# Substitutions in a nanobody against a PRD domain-containing protein

The starting design was a 121-residue nanobody modelled against a largely helical surface of a PRD domain-containing protein from Thermoanaerobacteraceae. All structures and binding effects here are computed predictions, and experiments might show something different.

Target sequence: MHAALENAGLSNTLKNTRLVSQLVATIENHIGKHIDRDSIDYLRLVTHLRFAIDRLEKNAPVSNELLASIKKKFKRAYNIAIQVSKVIENTLEKQVPEEEIGYIAIHIQRLINTI

Starting nanobody: QVQLVESGGGSVQAGGSLRLSCAASGVTSDDYIMGWFRQAPGKQREFVAAIDWDRGDTYYADSVKGRFTITRDNAKNTMYLQMDSLKPEDTAVYYCNALLLGTGPSGKSYWGQGTQVTVSS

The predicted pose of the binder on its target:
């Protein structure tokens, strides 16, 4: 019983860790830059992605008051966030709401602005 | 526990200027976006301007670009909106907003109570 529960928890943790790694690589490919793994922007992105995956797995609601502004002002970052969300959707077999895509876009825009 | 307090609203003639302030308290990280939104009677609340608090990047609605300037004072945890060349269509209640990014389970948003800006012809 304990071993089965621990193995299930470990398996889910490994799957989500691999997914986050894949999402970071996807972002790097679209922006055309490596993300410094020691940077605050990397830590914030990865932390956000882990929480976003958790929300999606729990079907937890999400709101985003800046969504319309993000779509208008961060068009490139939002389009990249759509591509990132497709990887999430394919892996988790769940739709990613636009509100969540908007949060991902903020993090991508920060990475785009970093030179 | 985050609290936002707006000030600086008032009445002014078209072409005039006002400066809004928003003081934040209870914020424990720099990973947030602060912004100004406004709502005229009978209209939807609309975006005005925002600043990425950590990075200082600023963003403006097209309707205010070149007339409004958003700035911050990190030491006072205060955001400002300098509003120049005011028009009657800028008449609205102006709201301060703070959107905490990625550091908690849900990305929380906080609003001030609003400050009235009235621009007369």
């Amino acid at each position: 019983m304990h071993a089965a529960l621990e193995n299930a928890g470990l398996s889910n943790t490994l799957k989500n860790t691999r997914l986050v790694s894949q999402l970071v690589a996807t972002i790097e490919n679209h922006i055309g830059k490596h993300i410094d793994r020691d940077s605050i922007d990397y830590l914030r992105l990865v932390t956000h992605l882990r929480f976003a995956i958790d929300r999606l797995e729990k079907n937890a609601p999400v709101s985003n008051e800046l969504l319309a502004s993000i779509k208008k002002k961060f068009k490139r970052a939002y389009n990249i966030a759509i591509q990132v969300s497709k990887v999430i959707e394919n892996t988790l077999e769940k739709q990613v709401p636009e509100e969540e895509i908007g949060y991902i876009a903020i993090h991508i825009q920060r990475l785009i602005n970093t030179i | 526990q985050v609290q936002l307090v707006e000030s600086g609203g008032g009445s002014v003639q078209a072409g005039g200027s006002l400066r809004l302030s928003c003081a934040a308290s209870g914020v424990t990280s720099d990973d947030y976006i602060m912004g100004w939104f406004r709502q005229a009677p009978g209209k939807q609340r609309e975006f005005v301007a925002a600043i990425d608090w950590d990075r200082g990047d600023t963003y403006y609605a097209d309707s205010v670009k070149g007339r409004f300037t958003i700035t911050r004072d990190n030491a006072k945890n205060t955001m400002y909106l300098q509003m120049d060349s005011l028009k009657p269509e800028d008449t609205a209640v102006y709201y301060c907003n703070a959107l905490l990014l990625g550091t908690g389970p849900s990305g929380k948003s906080y609003w001030g109570q609003g400050t009235q800006v009235t621009v007369s012809s």

Numbering runs sequentially along each chain, without an antibody scheme. The binder's Asp31 in CDR1 and Asp52 and Asp54 in CDR2 formed salt bridges with a basic target patch, Arg44 and Arg110. Its Ile33, Phe37, Leu99 and Leu101 covered the target's hydrophobic Leu66, Tyr103 and Ile106. Each variant was made from the template, meaning the best design up to that point.

## D30Q + D52Q + D54E + S109H

Binder Asp52 and Asp54 paired with target Arg110 and Arg44, respectively, while Asp30 grazed Arg44 and Ser109, in CDR3, grazed Glu65. These substitutions were expected to weaken the complex greatly. No reliable pose emerged. Neutralizing Asp52 may have cost a salt bridge, but its effect was not isolated.

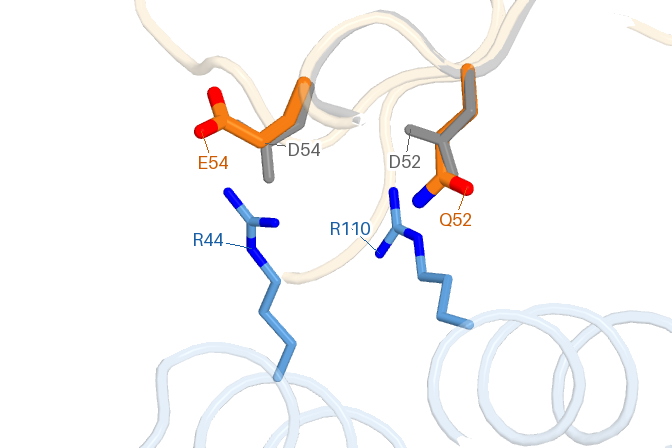
D52Q and D54E overlaid on the earlier pose, with old side chains gray, new ones orange, and target Arg44 and Arg110 blue. Throughout, dashed lines are the polar contacts of just the one model drawn; only those that persist from model to model count as bonds in the text.

## I33S + R55W + Y59N + G102N

Binder Ile33 rested against target Leu66 and Ile106, and Gly102 skimmed Thr47, His48 and Phe51. In CDR2, Arg55 paired with target Asp41 and hydrogen-bonded to Thr114 and the Arg110 backbone, while Tyr59 engaged Phe74 and Asn113. The variant was predicted to be far looser than the template.

Trp55 lay against target Phe74, Gln109 and Arg110, and Ser33 only brushed Leu66. Asn59 hydrogen-bonded to target Ser69, and Asn102 met Arg44. These contacts apparently could not replace the lost hydrophobic packing and polar bonds.

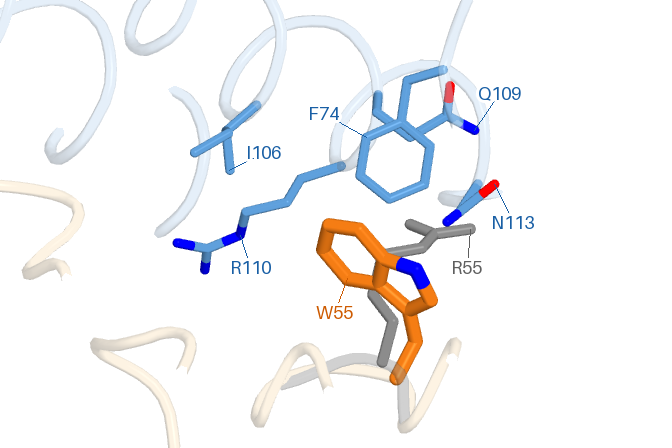
R55W near target Phe74, Gln109 and Arg110, with the old binder overlaid on the new pose.

## D31L + T103N

Binder Asp31 bridged target Arg44 and Arg110, while Thr103 in CDR3 lightly touched Phe51. In the model, this pair strongly disfavored complex formation. The binder could not be placed with confidence. Leucine cannot complement arginine's charge, a plausible cause, though T103N may have contributed.

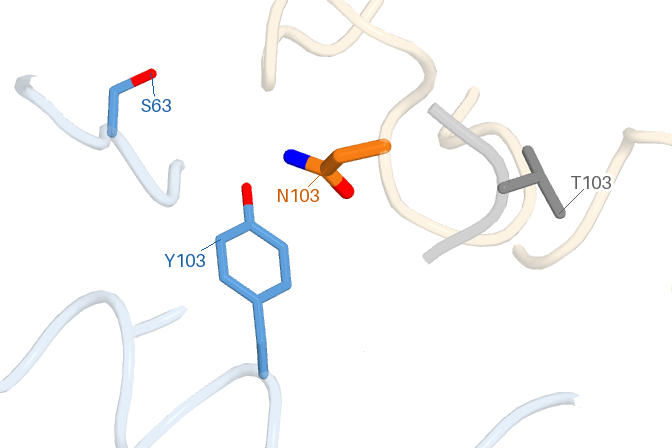
T103N overlaid on the earlier pose, near target Ser63 and Tyr103.

## Y59R + S109H

Binder Tyr59 leaned on target Phe74 and hydrogen-bonded to Asn113, while Ser109 scarcely reached Glu65. The substitutions were expected to weaken the complex severely, and no dependable pose resulted. Arginine might sit poorly near target Lys72 and Lys73, but either substitution could have been responsible.

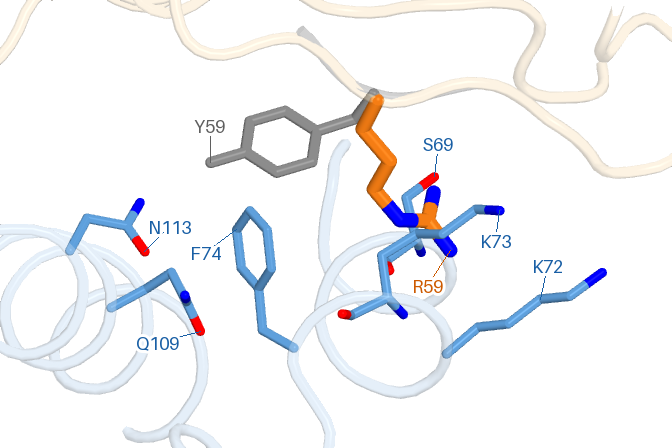
Y59R overlaid on the earlier pose, near target Lys72, Lys73, Phe74 and Asn113.

## Y59K

Here only Tyr59 changed, the binder's link to target Phe74 and Asn113. The prediction was a looser complex than the template's. Lys59 still touched Phe74, and binder Leu99 gained contact with target Asn64, but position 59 lost its hydrogen bond. Tyrosine probably suited this spot by combining a rigid packing surface with a well-placed hydroxyl.

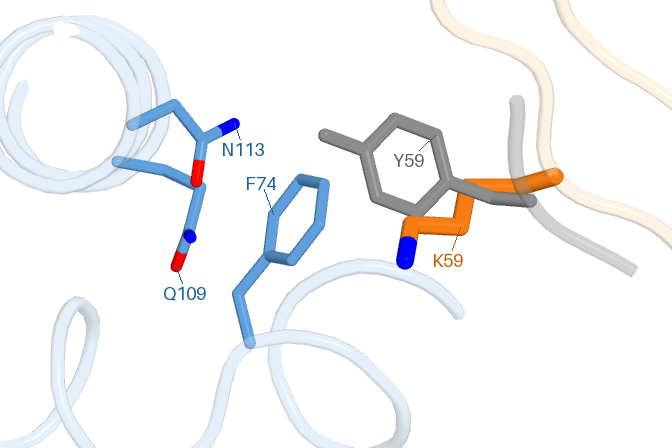
Y59K beside target Phe74, Gln109 and Asn113.

## S106R

Ser106 in CDR3 made only glancing contact with target Arg55 and Tyr103. S106R was predicted to favor complex formation, and this variant became the template. Arg106 lay against target Arg55 despite their like charges. Added packing may have outweighed repulsion, although the contacts offered no firm explanation.

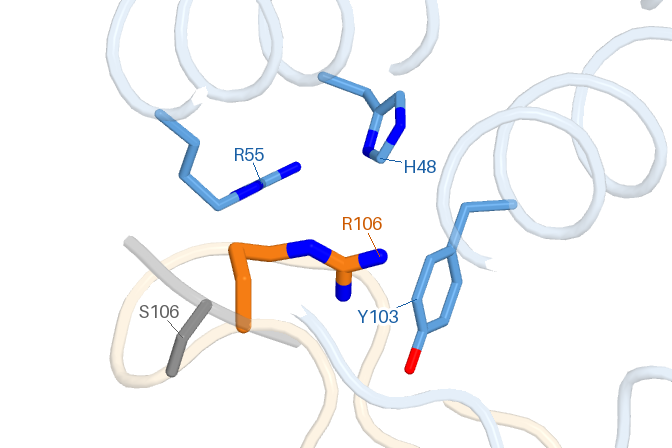
S106R beside target His48, Arg55 and Tyr103.

## D30E

Asp30 in CDR1 sat at the fringe of target Arg44. Lengthening it was expected to weaken the complex. Glu30 remained marginal, while hydrogen bonds disappeared between binder Arg55 and the target Arg110 backbone, and between binder Ser109 and target Glu65. Even this conservative substitution may have shifted how the nanobody sat.

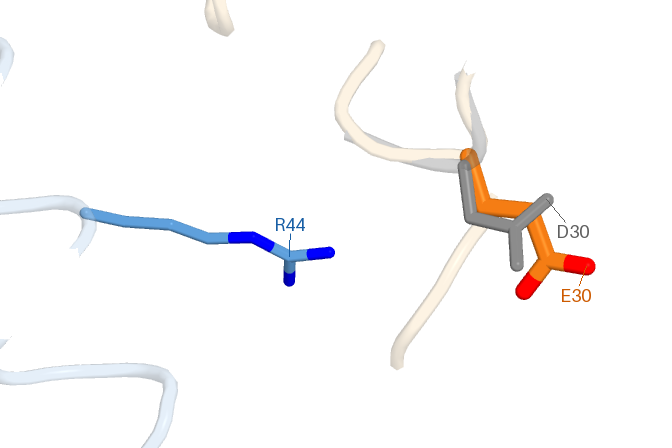
D30E beside target Arg44.

## D31K + S109T

In the template, Asp31 paired with target Arg44 and Arg110, and Ser109 hydrogen-bonded to Glu65. The variant was computed to be much looser and had no trustworthy pose. Placing a positive charge beside those arginines probably caused repulsion, although S109T was not tested separately.

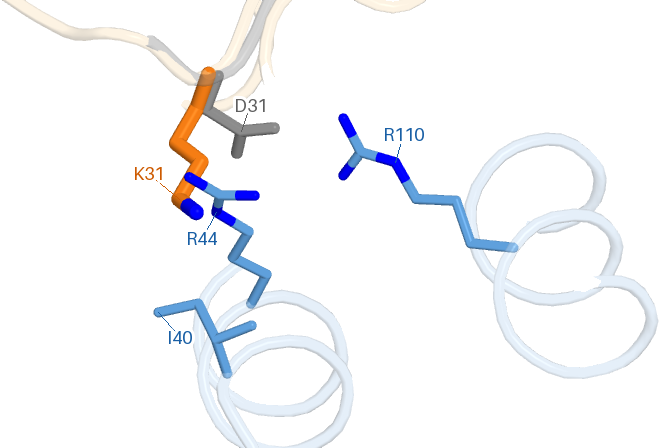
D31K overlaid on the earlier pose, near target Ile40, Arg44 and Arg110.

## D30E + D52S + Y59R + R106H

Binder Asp30 brushed target Arg44, Asp52 paired with Arg110, Tyr59 engaged Phe74 and Asn113, and Arg106 rested on Arg55. This combination was predicted to disfavor complex formation.

The nanobody adopted a different pose, with Arg59 against target Arg37, Asp38, Ser39 and Leu43, and His106 hydrogen-bonded to Tyr103 and the Ser63 backbone. Its Glu30 and Ser52 made little contact. Losing the CDR2 interactions may have allowed the move.

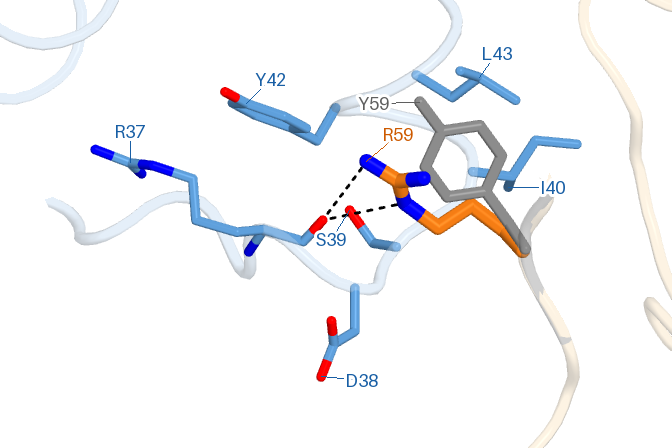
Y59R near target Arg37, Asp38, Ser39 and Leu43, with the old binder overlaid on the new pose.

## Y32Q + D54E + L99F + L101R

Binder Tyr32 grazed target Arg110, and Asp54 paired with Arg44. In CDR3, Leu99 and Leu101 together covered target Leu66, Tyr103 and Ile106. The substitutions were expected to weaken the complex sharply, and the pose was unresolved. Extra bulk and charge plausibly disrupted the hydrophobic patch, though no single cause was established.

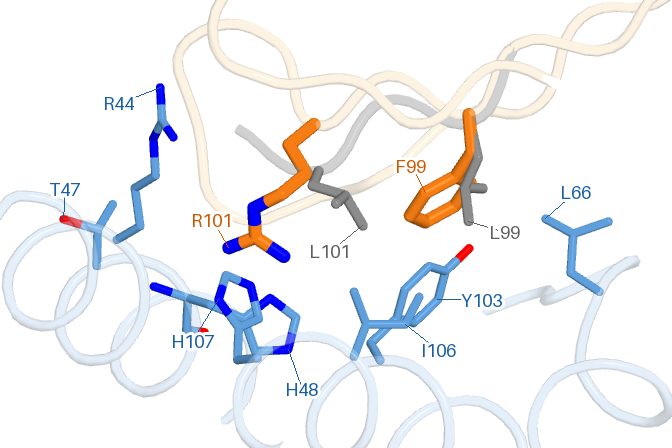
L99F and L101R overlaid on the earlier pose, near target Leu66, Tyr103 and Ile106.

## D57N + Y59N + L101I + G107D

Binder Asp57 and Tyr59 hydrogen-bonded to target Asn113, Leu101 contacted Tyr103 and Ile106, and Gly107 skimmed Ser63 and Tyr103. The modelled complex was far looser than the template's.

Asp107 gained a salt bridge to target Arg55 and a hydrogen bond to His48. However, Asn57 and Asn59 did not bond to target Asn113, and Ile101 kept only Ile106. Together, the losses seemingly outweighed the gains.

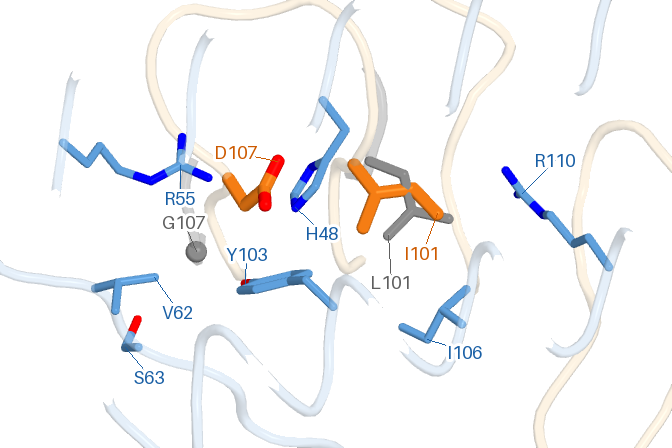
L101I and G107D among target His48, Arg55, Tyr103 and Ile106.

## T103M + R106S

The template's Thr103 rested against target Phe51, and its Arg106 against Arg55. In the model, replacing both disfavored complex formation. Met103 found no lasting partner, Ser106 made only faint contacts, and binder Asp62 lost its salt bridge to target Lys73. Reduced CDR3 packing was a likely reason, consistent with the S106R result.

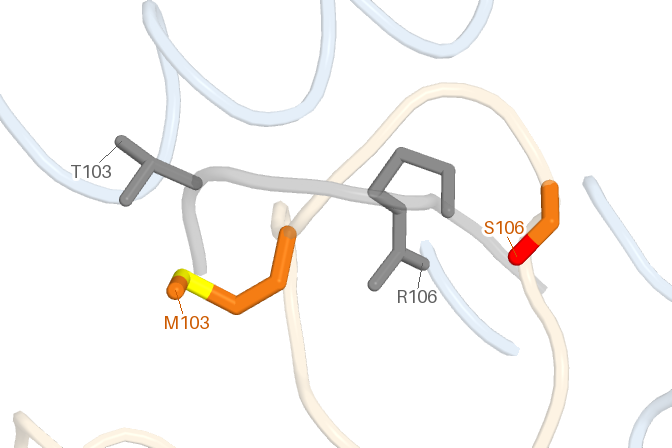
T103M and R106S, with the old binder overlaid on the new pose.

## D54Q + R106V

Binder Asp54 formed a salt bridge with target Arg44, while Arg106 lay against the similarly charged Arg55. This pair was expected to strengthen the complex and was carried into the template.

Gln54 hydrogen-bonded to target Asp41, Arg44 and Arg110 and touched Ile40, while Val106 merely brushed Arg55, Pro61 and Ser63. The wider hydrogen-bond network, relief of charge repulsion, or both could have helped.

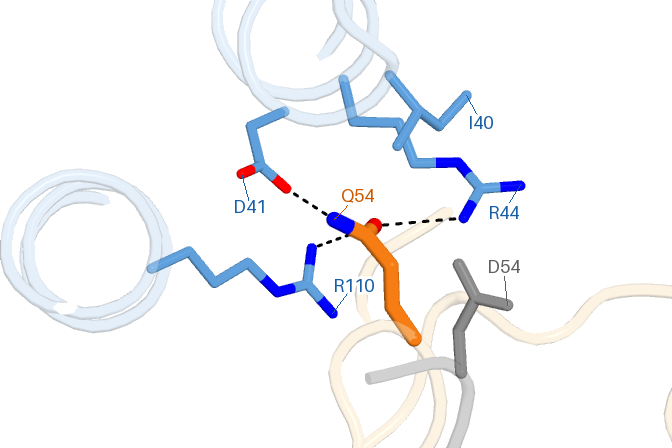
D54Q among target Ile40, Asp41, Arg44 and Arg110.

## Y59N + P105F

Binder Tyr59 now lay against target Lys73, Phe74 and Gln109 while bonding to Asn113, and Pro105 in CDR3 grazed Arg55. The variant was predicted to be much looser than the template. Asn59 kept only slight contacts, and Phe105 added none. As in earlier variants, removing the tyrosine was a likely cost.

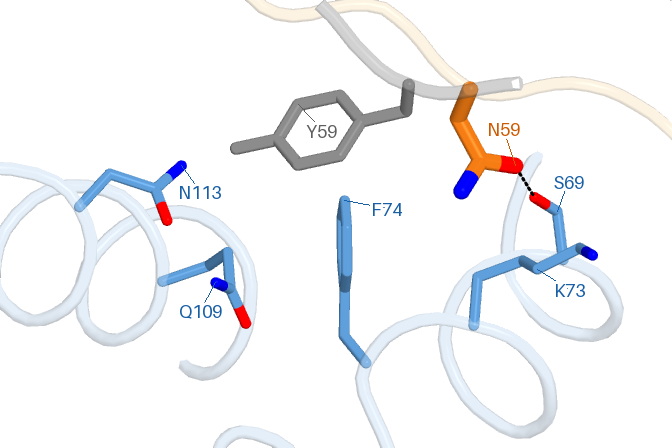
Y59N beside target Lys73, Phe74, Gln109 and Asn113.

## P105E

Binder Pro105, which hardly reached target Arg55, was replaced alone. P105E was predicted to leave complex formation essentially unaffected, so the template stayed. Glu105 held no consistent contact, and binder Phe47 lost its packing with target Lys73. Position 105 seemed peripheral enough to tolerate glutamate.

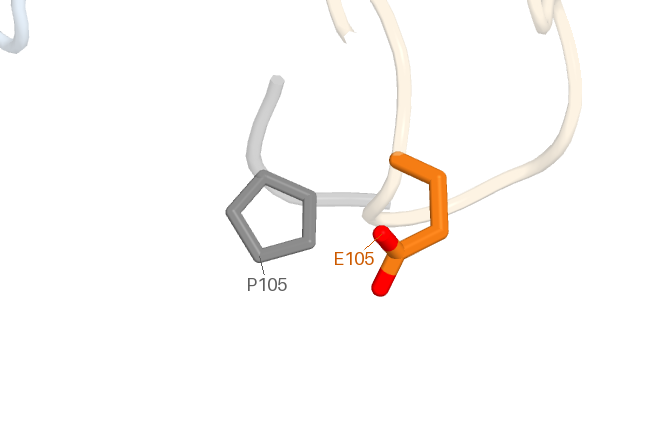
P105E, with the old binder overlaid on the new pose.

## D30E + Q54D + P105E + G107L

In this template, Asp30 paired with target Arg44, and Gln54 bonded to Asp41, Arg44 and Arg110. Pro105 skimmed target Arg55, and the Gly107 backbone hydrogen-bonded to Tyr103. The combination was expected to strengthen the complex and became the template.

Leu107 settled against target His48 and Tyr103, and Glu105 against Phe51. Asp54 regained its salt bridge to target Arg44, which Glu30 only brushed. Because D30E alone had been unfavorable and P105E neutral, the leucine's packing was an attractive explanation, but no variant isolated it.

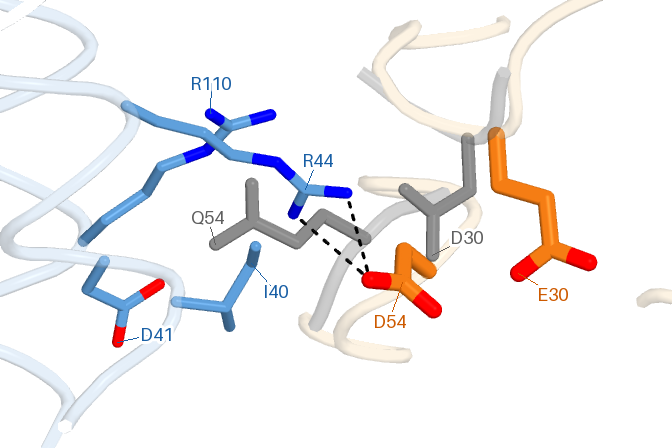
Q54D and D30E near target Ile40, Asp41, Arg44 and Arg110.

## The resulting design

That last variant was the best overall, predicted to bind far better than the start, with a confidently modelled interface. Its net substitutions were D30E + P105E + S106V + G107L.

Final nanobody: QVQLVESGGGSVQAGGSLRLSCAASGVTSEDYIMGWFRQAPGKQREFVAAIDWDRGDTYYADSVKGRFTITRDNAKNTMYLQMDSLKPEDTAVYYCNALLLGTGEVLKSYWGQGTQVTVSS

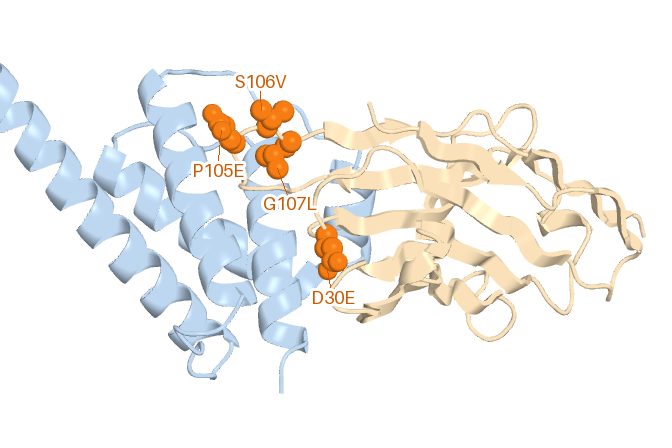
The whole final complex, with the target pale blue, the binder pale orange, and side chains that differ from the start as orange spheres.

## What this target wants

The predictions favored aspartates at binder positions 31 and 52, facing the target's Arg44 and Arg110 patch, with aspartate or glutamine at 54. Every improved design also kept binder Arg55 and Asp57, which in the final complex engaged target Asp41 and Asn113. Tyr59, against target Phe74 and Asn113, had the clearest support, since every variant replacing it fared worse, including a single substitution.

Over target Leu66, Tyr103 and Ile106, the favored designs retained hydrophobic Ile33, Phe37, Leu99 and Leu101, and the best extended that cover toward target His48 with Leu107. At binder position 106, arginine outperformed serine, and valine appeared in the best designs.

The predictions argued against replacing Tyr59, removing the negative charge at 31 or 52, or putting polar or charged side chains at 33 and 101. The latter two warnings rested on combined substitutions, so they were less certain for any one position.